The starting design is a nanobody (VHH) that lies along a helix of its target, a DUF4325 domain-containing protein from Candidatus Nitrosocosmicus sp. SS. Every structure here is a prediction, and every statement about binding is inferred from those structures rather than measured.

Target sequence, possibly one domain of the protein: MNMSNIPIISIKDSISPHLAIRKSVISFFEKDIIHNPSYQLKIDFSEVKSISHSFANQYLLSKKDVNKEINEINMPSNVAEMISLAQNAIDSPKRTEPIADQEIPTEELKQS

Starting binder, numbered sequentially rather than by an antibody scheme: QVQLQESGGGLVQAGGSLRLSCAASGRSVESMPMGWYRQAPGKERELVATILTSGYLFYADSVRGRFTIARDNAKNTVYLQMNSLNPEDTAVYYCNAKVFPGGSIAAEDYWGQGTQVTVSS

Computed backbone of the complex, before any changes:
Amino acid sequence: MNMSNIPIISIKDSISPHLAIRKSVISFFEKDIIHNPSYQLKIDFSEVKSISHSFANQYLLSKKDVNKEINEINMPSNVAEMISLAQNAIDSPKRTEPIADQEIPTEELKQS
Amino acid sequence: QVQLQESGGGLVQAGGSLRLSCAASGRSVESMPMGWYRQAPGKERELVATILTSGYLFYADSVRGRFTIARDNAKNTVYLQMNSLNPEDTAVYYCNAKVFPGGSIAAEDYWGQGTQVTVSS
């Protein structure tokens, strides 16, 4: 049922059109997701211009940890591509896992 | 809708190099994310390298600095240049393309048949 009572949260308005930083994901989930009384939420990706791999990775981790039904809507293709890539990287065997909490250098990832 | 054909696999000594090719048809390689995955015997398929439509490059940590993914738009082909090969790189290598119909994270995956790479010690 398409009822307007399911909260719709603009990620661009809550964070930025440029989704770049892990800490912004953590803050977004705490502020707008975790304490929202609704079990069902829609996250609206309208007007998002860019997304980093670090942001996409943290978004997926944070989404997995909440006990809510989250549906993404209006996702631009560049965002969908990056989130899909981040999911595939998470799903890869641990043999490719770094020994330490080492971040991938930004110049090799073309983060914006 | 998209068809992928890998080539260039074979037997190579440790320290050697090999270049894999993935010829695509049905859609331009620059209009969809393209990637290489590999699967060793008894293991799950793992992501090796990806190039997104934007040109963004990703490499698994185990291959970073040794492998390079590239597109040749004129030939509608994606390459994986593999240098400094070691026996742990032995696997069937698969080319992948993803097409996003729109609006969500859902993707249509297209896979090639795979090409065997064997690195002898």

The binder's CDR2 covers target E81, M82 and L85 on that helix, along with H53 on another. CDR1 touches target E81, while CDR3 runs from the helix to the loop at target M75. The framework meets target N88, A89 and the loop beyond. Each variant below mutates the binder and is compared with the best design so far.

We begin with F to Y at position 58, in CDR2, where the phenylalanine rests against target H53, L85 and A89. Our calculations indicate that the mutation favors complex formation, and it is carried forward. The binder shifts, but Y58 touches the same three residues. Tyrosine keeps the ring and adds a hydroxyl, although no new hydrogen bond appears to explain the gain.

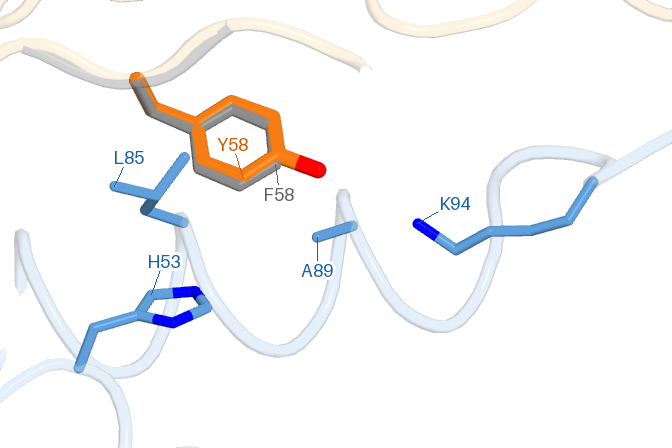
F to Y at position 58 near target H53, L85 and A89, with the old side chain gray, the new one orange and target residues blue. Throughout, dashed lines are the polar contacts of just the one model drawn; a bond that most other predictions lack is treated as absent in the text.

Next is Y to W at position 56, a CDR2 residue lying against target M82 and L85. With this mutation, the binder is expected to grip far more loosely than the best design so far. W56 keeps both contacts and adds target H53, while the binder repositions. The larger double ring may fit only by disturbing the surrounding interface.

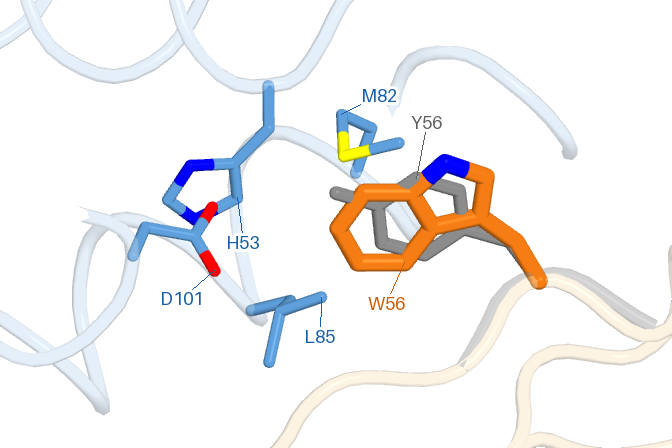
Y to W at position 56, with target H53, M82 and L85.

In CDR1, P to I at position 33 replaces a proline that touches target E81. The variant's predicted affinity is much lower. I33 still touches E81, but the binder moves and CDR3 loses both the backbone hydrogen bond from G103 to target M75 and the packing of I105 on target I83. Proline's compact, rigid shape may help keep the neighboring loops in place.

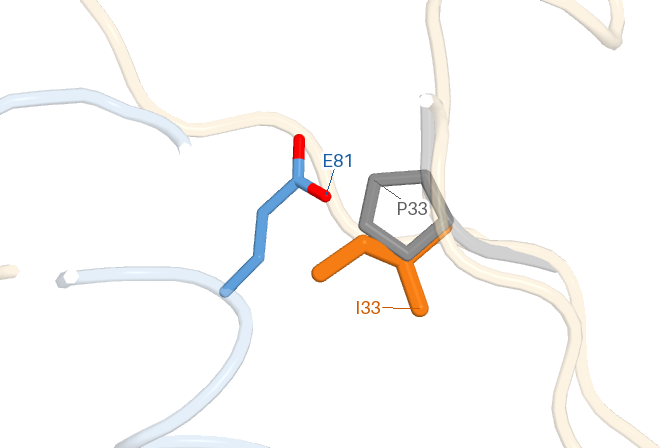
P to I at position 33, beside target E81.

Now consider S to T at position 104, a CDR3 residue that only grazes target E72, M75 and A80. The variant's computed binding is judged about equivalent, and serine stays. T104 makes the same marginal contacts, and binder L47 slips off target A89. The added methyl group apparently finds little to bury against.

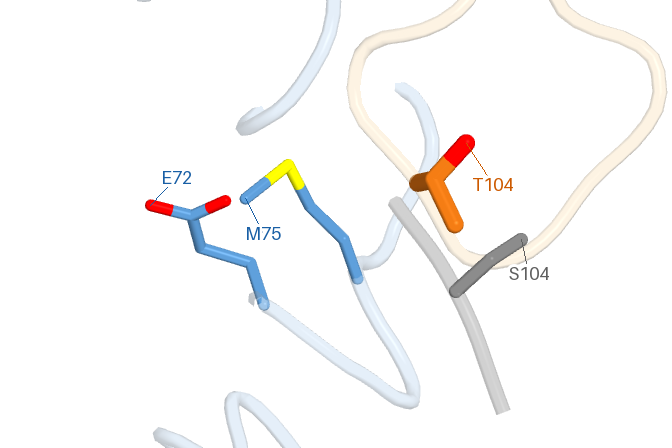
S to T at position 104, with target E72 and M75.

F to T at position 100 replaces a CDR3 ring that sits on target A80, E81 and S84. In the model, this seems to diminish affinity greatly. T100 has no lasting contact with the target. Threonine is probably too short to reach the helix surface that the ring covers.

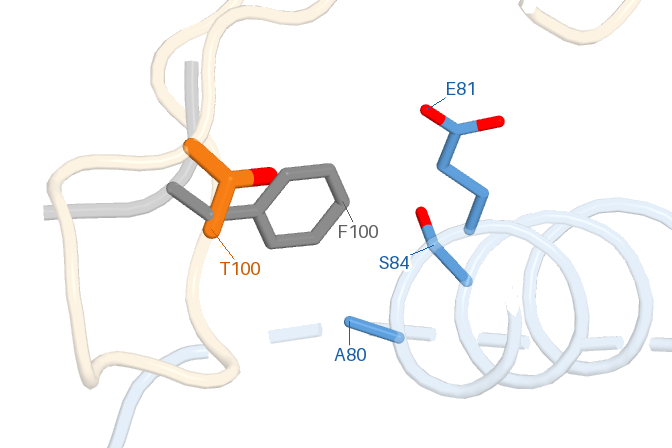
F to T at position 100, with target A80, E81 and S84.

The next variant combines P to A at position 33, which touches target E81, with Y to D at position 58, which touches target H53, L85 and A89. It is predicted to underperform the best design so far. A33 still meets E81, but D58 retains only L85. Binder F100 gains contact with target S77, while the framework loses its hydrogen bond to target N88 and its packing on A89 and P93. A short, charged side chain is plausibly a poor cover for a nonpolar patch, but either mutation could be responsible.

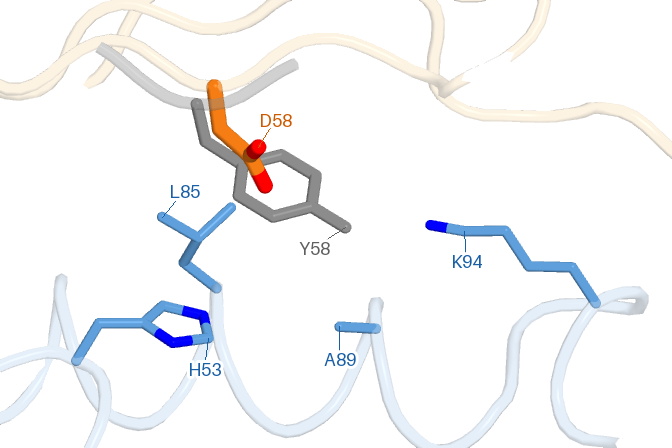
Y to D at position 58, with target H53, L85 and A89.

Another pair is E to S at position 30, a CDR1 site with no persistent target contact, and I to L at position 105, a CDR3 site against target M75 and I83. Our calculations indicate that the pair is roughly neutral toward complex formation, so neither is kept. S30 also makes no stable contact, while L105 keeps both partners and adds target E72. Exchanging similar aliphatic side chains probably changes little.

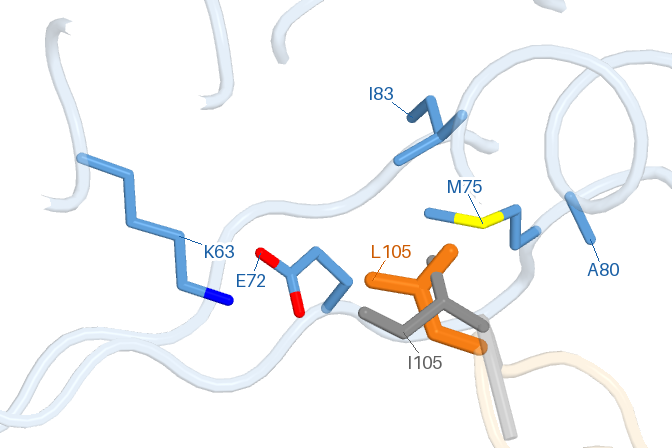
I to L at position 105, with target E72, M75 and I83.

S to D at position 104 returns to the serine that brushes target E72, M75 and A80. The binder is expected to hold on about as tightly as before, and the mutation is set aside. As with threonine, the contacts stay faint and binder L47 loses target A89. Even a negative charge near E72 is tolerated, suggesting that this side chain is largely exposed.

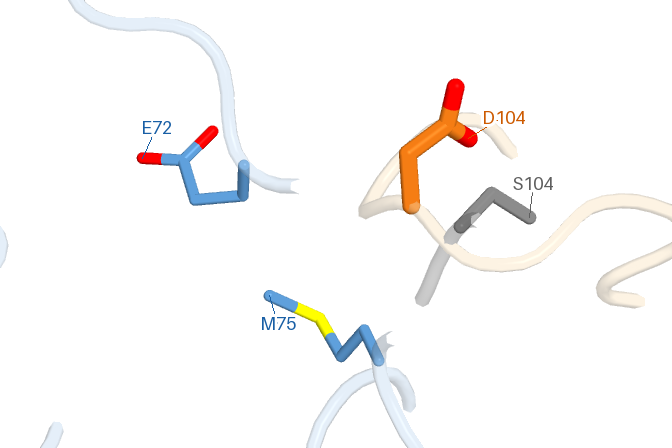
S to D at position 104, with target E72 and M75.

Y to R at position 56 puts a charged side chain where the ring meets target M82 and L85. Predicted affinity is far below that of the best design so far. The variant cannot be placed on the target with confidence, so we have no new contacts to interpret. A flexible cation is presumably a poor substitute for a ring on these hydrophobic residues.

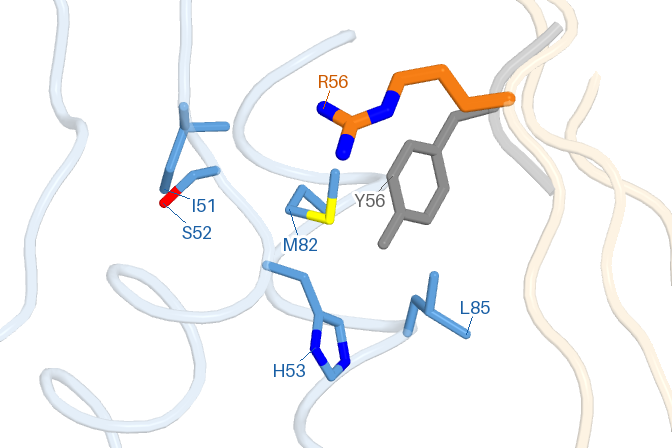
Y to R at position 56, laid onto the earlier pose, with target H53, M82 and L85.

In CDR3, G to Y at position 103 adds a side chain to a residue whose backbone hydrogen-bonds to the backbones of target N74 and M75. Computed binding is judged essentially equivalent, and glycine stays. Y103 keeps the bond to M75 and packs against that residue, but loses the bond to N74. There seems to be room for a ring, with the gain and loss perhaps cancelling.

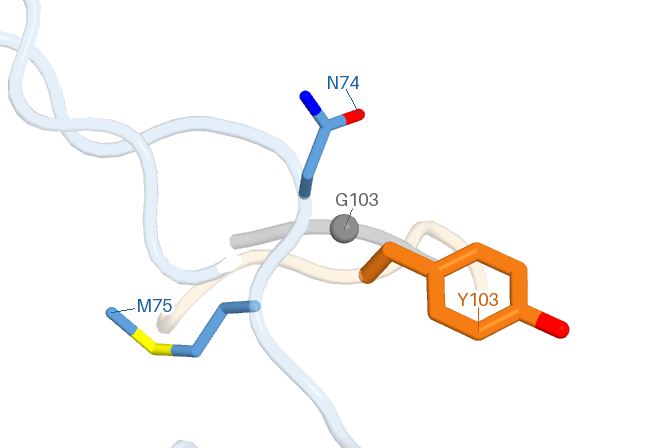
G to Y at position 103, with target N74 and M75.

We then pair T to H at position 53 with G to H at position 103. Binder T53, in CDR2, packs against and hydrogen-bonds to target E81, while G103 pairs with the backbone of target N74 and M75. Together the mutations seem to diminish predicted affinity. Binder H53 preserves the E81 interactions and also touches target N78. H103 keeps the bond to M75 but trades the bond to N74 for packing. These contacts do not clearly explain the decline, and we cannot assign it to one histidine.

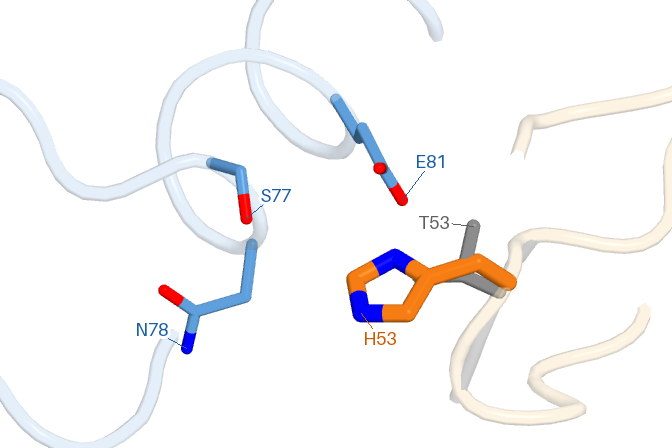
T to H at position 53, with target S77, N78 and E81.

F to A at position 100 removes the ring from target A80, E81 and S84. This binder is predicted to fall well short of the best design so far. A100 makes no sustained contact, and binder G103 loses its backbone bond to target M75. Since alanine and threonine both fare badly, the ring probably supplies important packing and may also steady CDR3.

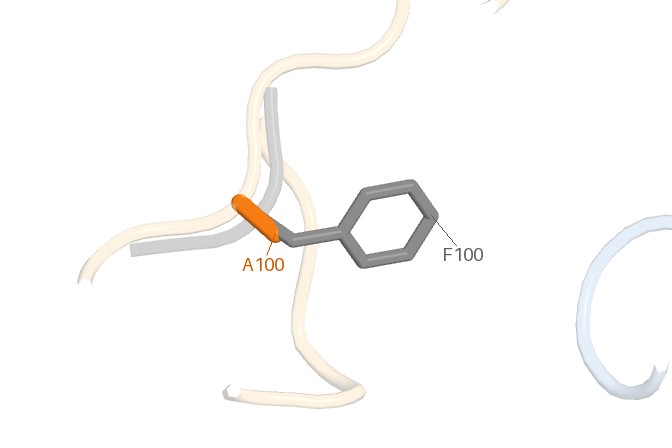
F to A at position 100, with the previous binder laid onto the new pose.

I to Y at position 105 enlarges the side chain resting on target M75 and I83. Our calculations indicate that this favors the complex, and the variant becomes the best design so far. Y105 keeps those contacts, extends to target L60, E72 and A80, and hydrogen-bonds to target K63. Tyrosine likely suits this site because its ring fills a mostly nonpolar space while its hydroxyl reaches a polar partner, a combination that isoleucine and leucine lack.

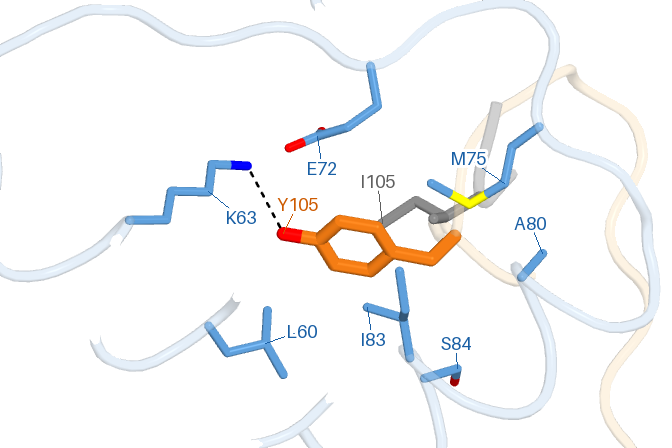
I to Y at position 105, with target L60, K63, E72, M75, A80 and I83.

Two CDR3 mutations follow together: K to Q at position 98, which lightly touches target S84 and N88, and G to D at position 103, whose backbone pairs with target N74 and M75. With both made, the binder is expected to grip more tightly, and both are carried forward. Q98 hydrogen-bonds to S84. D103 preserves the backbone pairing, packs against target I73 and N74, and adds a hydrogen bond to the N74 backbone. Better-placed polar groups are a plausible reason, though neither mutation is tested alone.

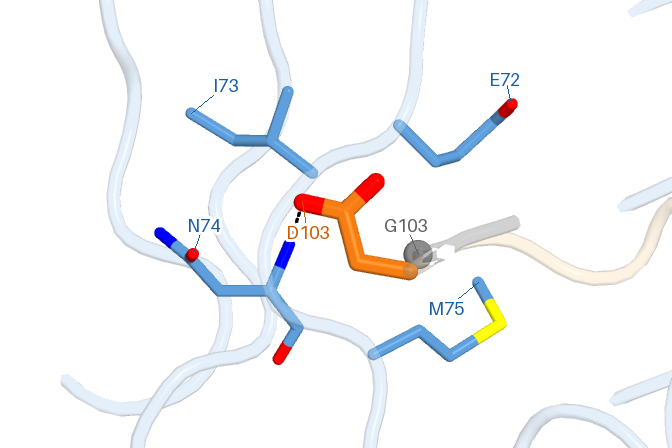
G to D at position 103, with target I73, N74 and M75.

Y to I at position 56 replaces a ring that now contacts target H53, M82, L85 and Q111. The variant's predicted affinity is lower. I56 keeps only M82 of these and picks up target Q102. Hydrophobicity alone appears insufficient, probably because a short, branched side chain cannot span the patch.

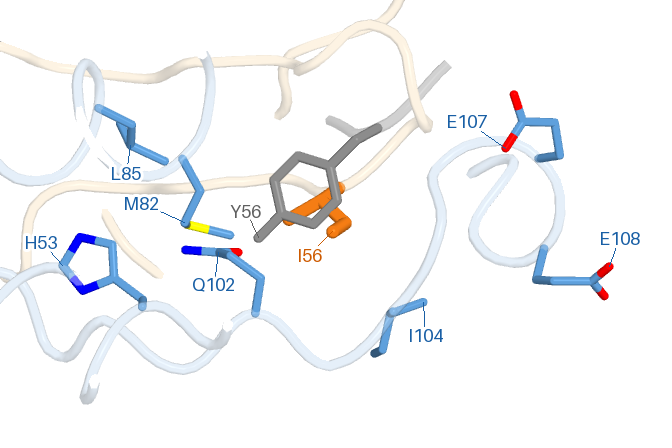
Y to I at position 56, with target H53, M82, L85 and Q102.

Y to F at position 56 removes just the hydroxyl from the residue touching target H53, M82, L85 and Q111. Computed binding is judged comparable, and tyrosine is retained. F56 keeps every partner but Q111. Taken with tryptophan, arginine and isoleucine, this suggests that a single six-membered ring is what matters here.

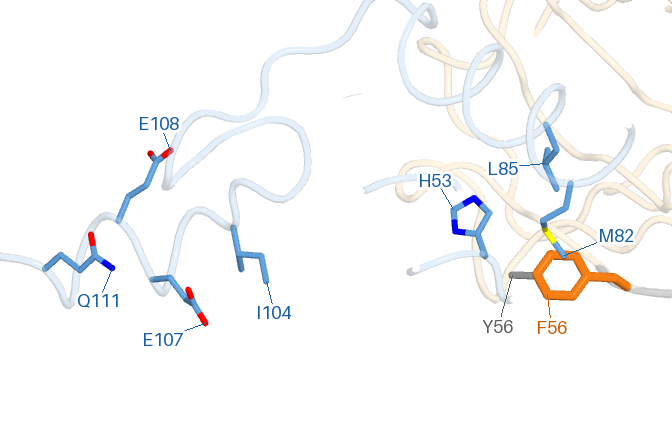
Y to F at position 56, with target H53, M82, L85 and Q111.

L to G at position 52 deletes a CDR2 side chain that sits on target E81, M82 and L85. This seems to reduce predicted affinity sharply, and no reliable binding arrangement emerges. Glycine probably leaves a gap over the helix and may also make the loop more flexible.

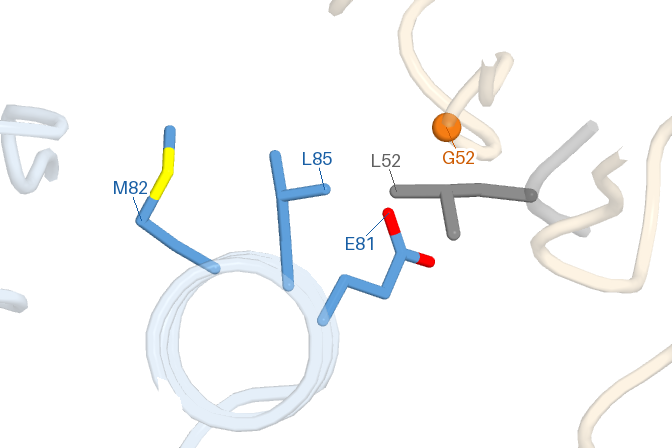
L to G at position 52, with target E81, M82 and L85.

Y to R at position 58 replaces the ring now lying on target L85 and A89. The binder is predicted to underperform the best design so far by a wide margin. R58 keeps L85, loses A89, hydrogen-bonds to target H53 and T96, and packs along target T96 to P98. Meanwhile, binder Y37 and L47 lose target N88, and binder E46 loses target P93. The new contacts apparently come at the cost of the framework's seating, so additional hydrogen bonds need not make a better interface.

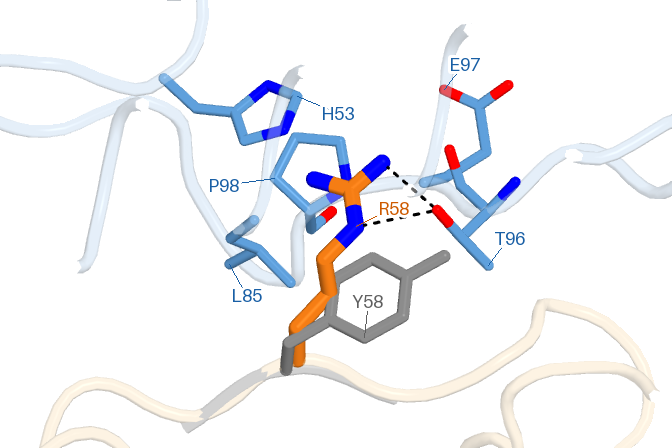
Y to R at position 58, with target H53, L85, T96, E97 and P98.

The best design overall carries F to Y at position 58, K to Q at position 98, G to D at position 103 and I to Y at position 105. It is predicted to bind far better than the start, with a confidently modelled interface.

Final binder: QVQLQESGGGLVQAGGSLRLSCAASGRSVESMPMGWYRQAPGKERELVATILTSGYLYYADSVRGRFTIARDNAKNTVYLQMNSLNPEDTAVYYCNAQVFPGDSYAAEDYWGQGTQVTVSS

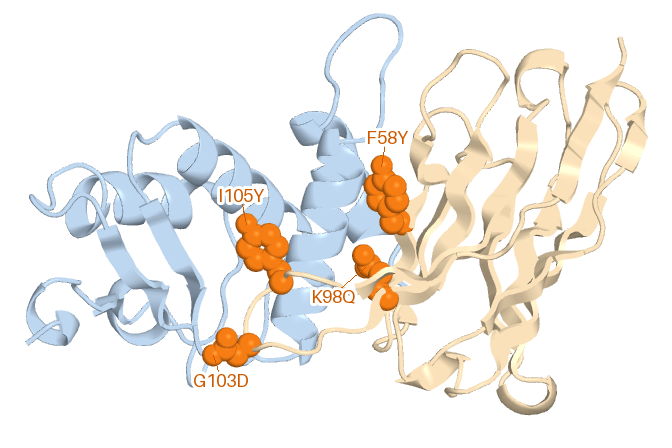
The final complex, with the target pale blue, the binder pale orange and the side chains that differ from the start as orange spheres.

For this target, the predictions favor well-fitted nonpolar cover along the helix from A80 to A89. On the binder, that means leucine at 52, tyrosine or phenylalanine at 56, tyrosine at 58 and phenylalanine at 100, with proline retained at 33. They also favor tyrosine at 105, where it reaches target K63, and glutamine at 98 together with aspartate at 103, which bond to target S84 and the N74–M75 backbone. Position 104 tolerates the small polar residues tried.

The predictions argue against shrinking binder positions 52 or 100, placing arginine at 56 or 58, and using tryptophan or isoleucine at 56 or isoleucine at 33. The favored design also preserves the hydrogen bonds from binder T53 to target E81, and the seating of binder Y37, E46 and L47 on target N88, A89 and P93.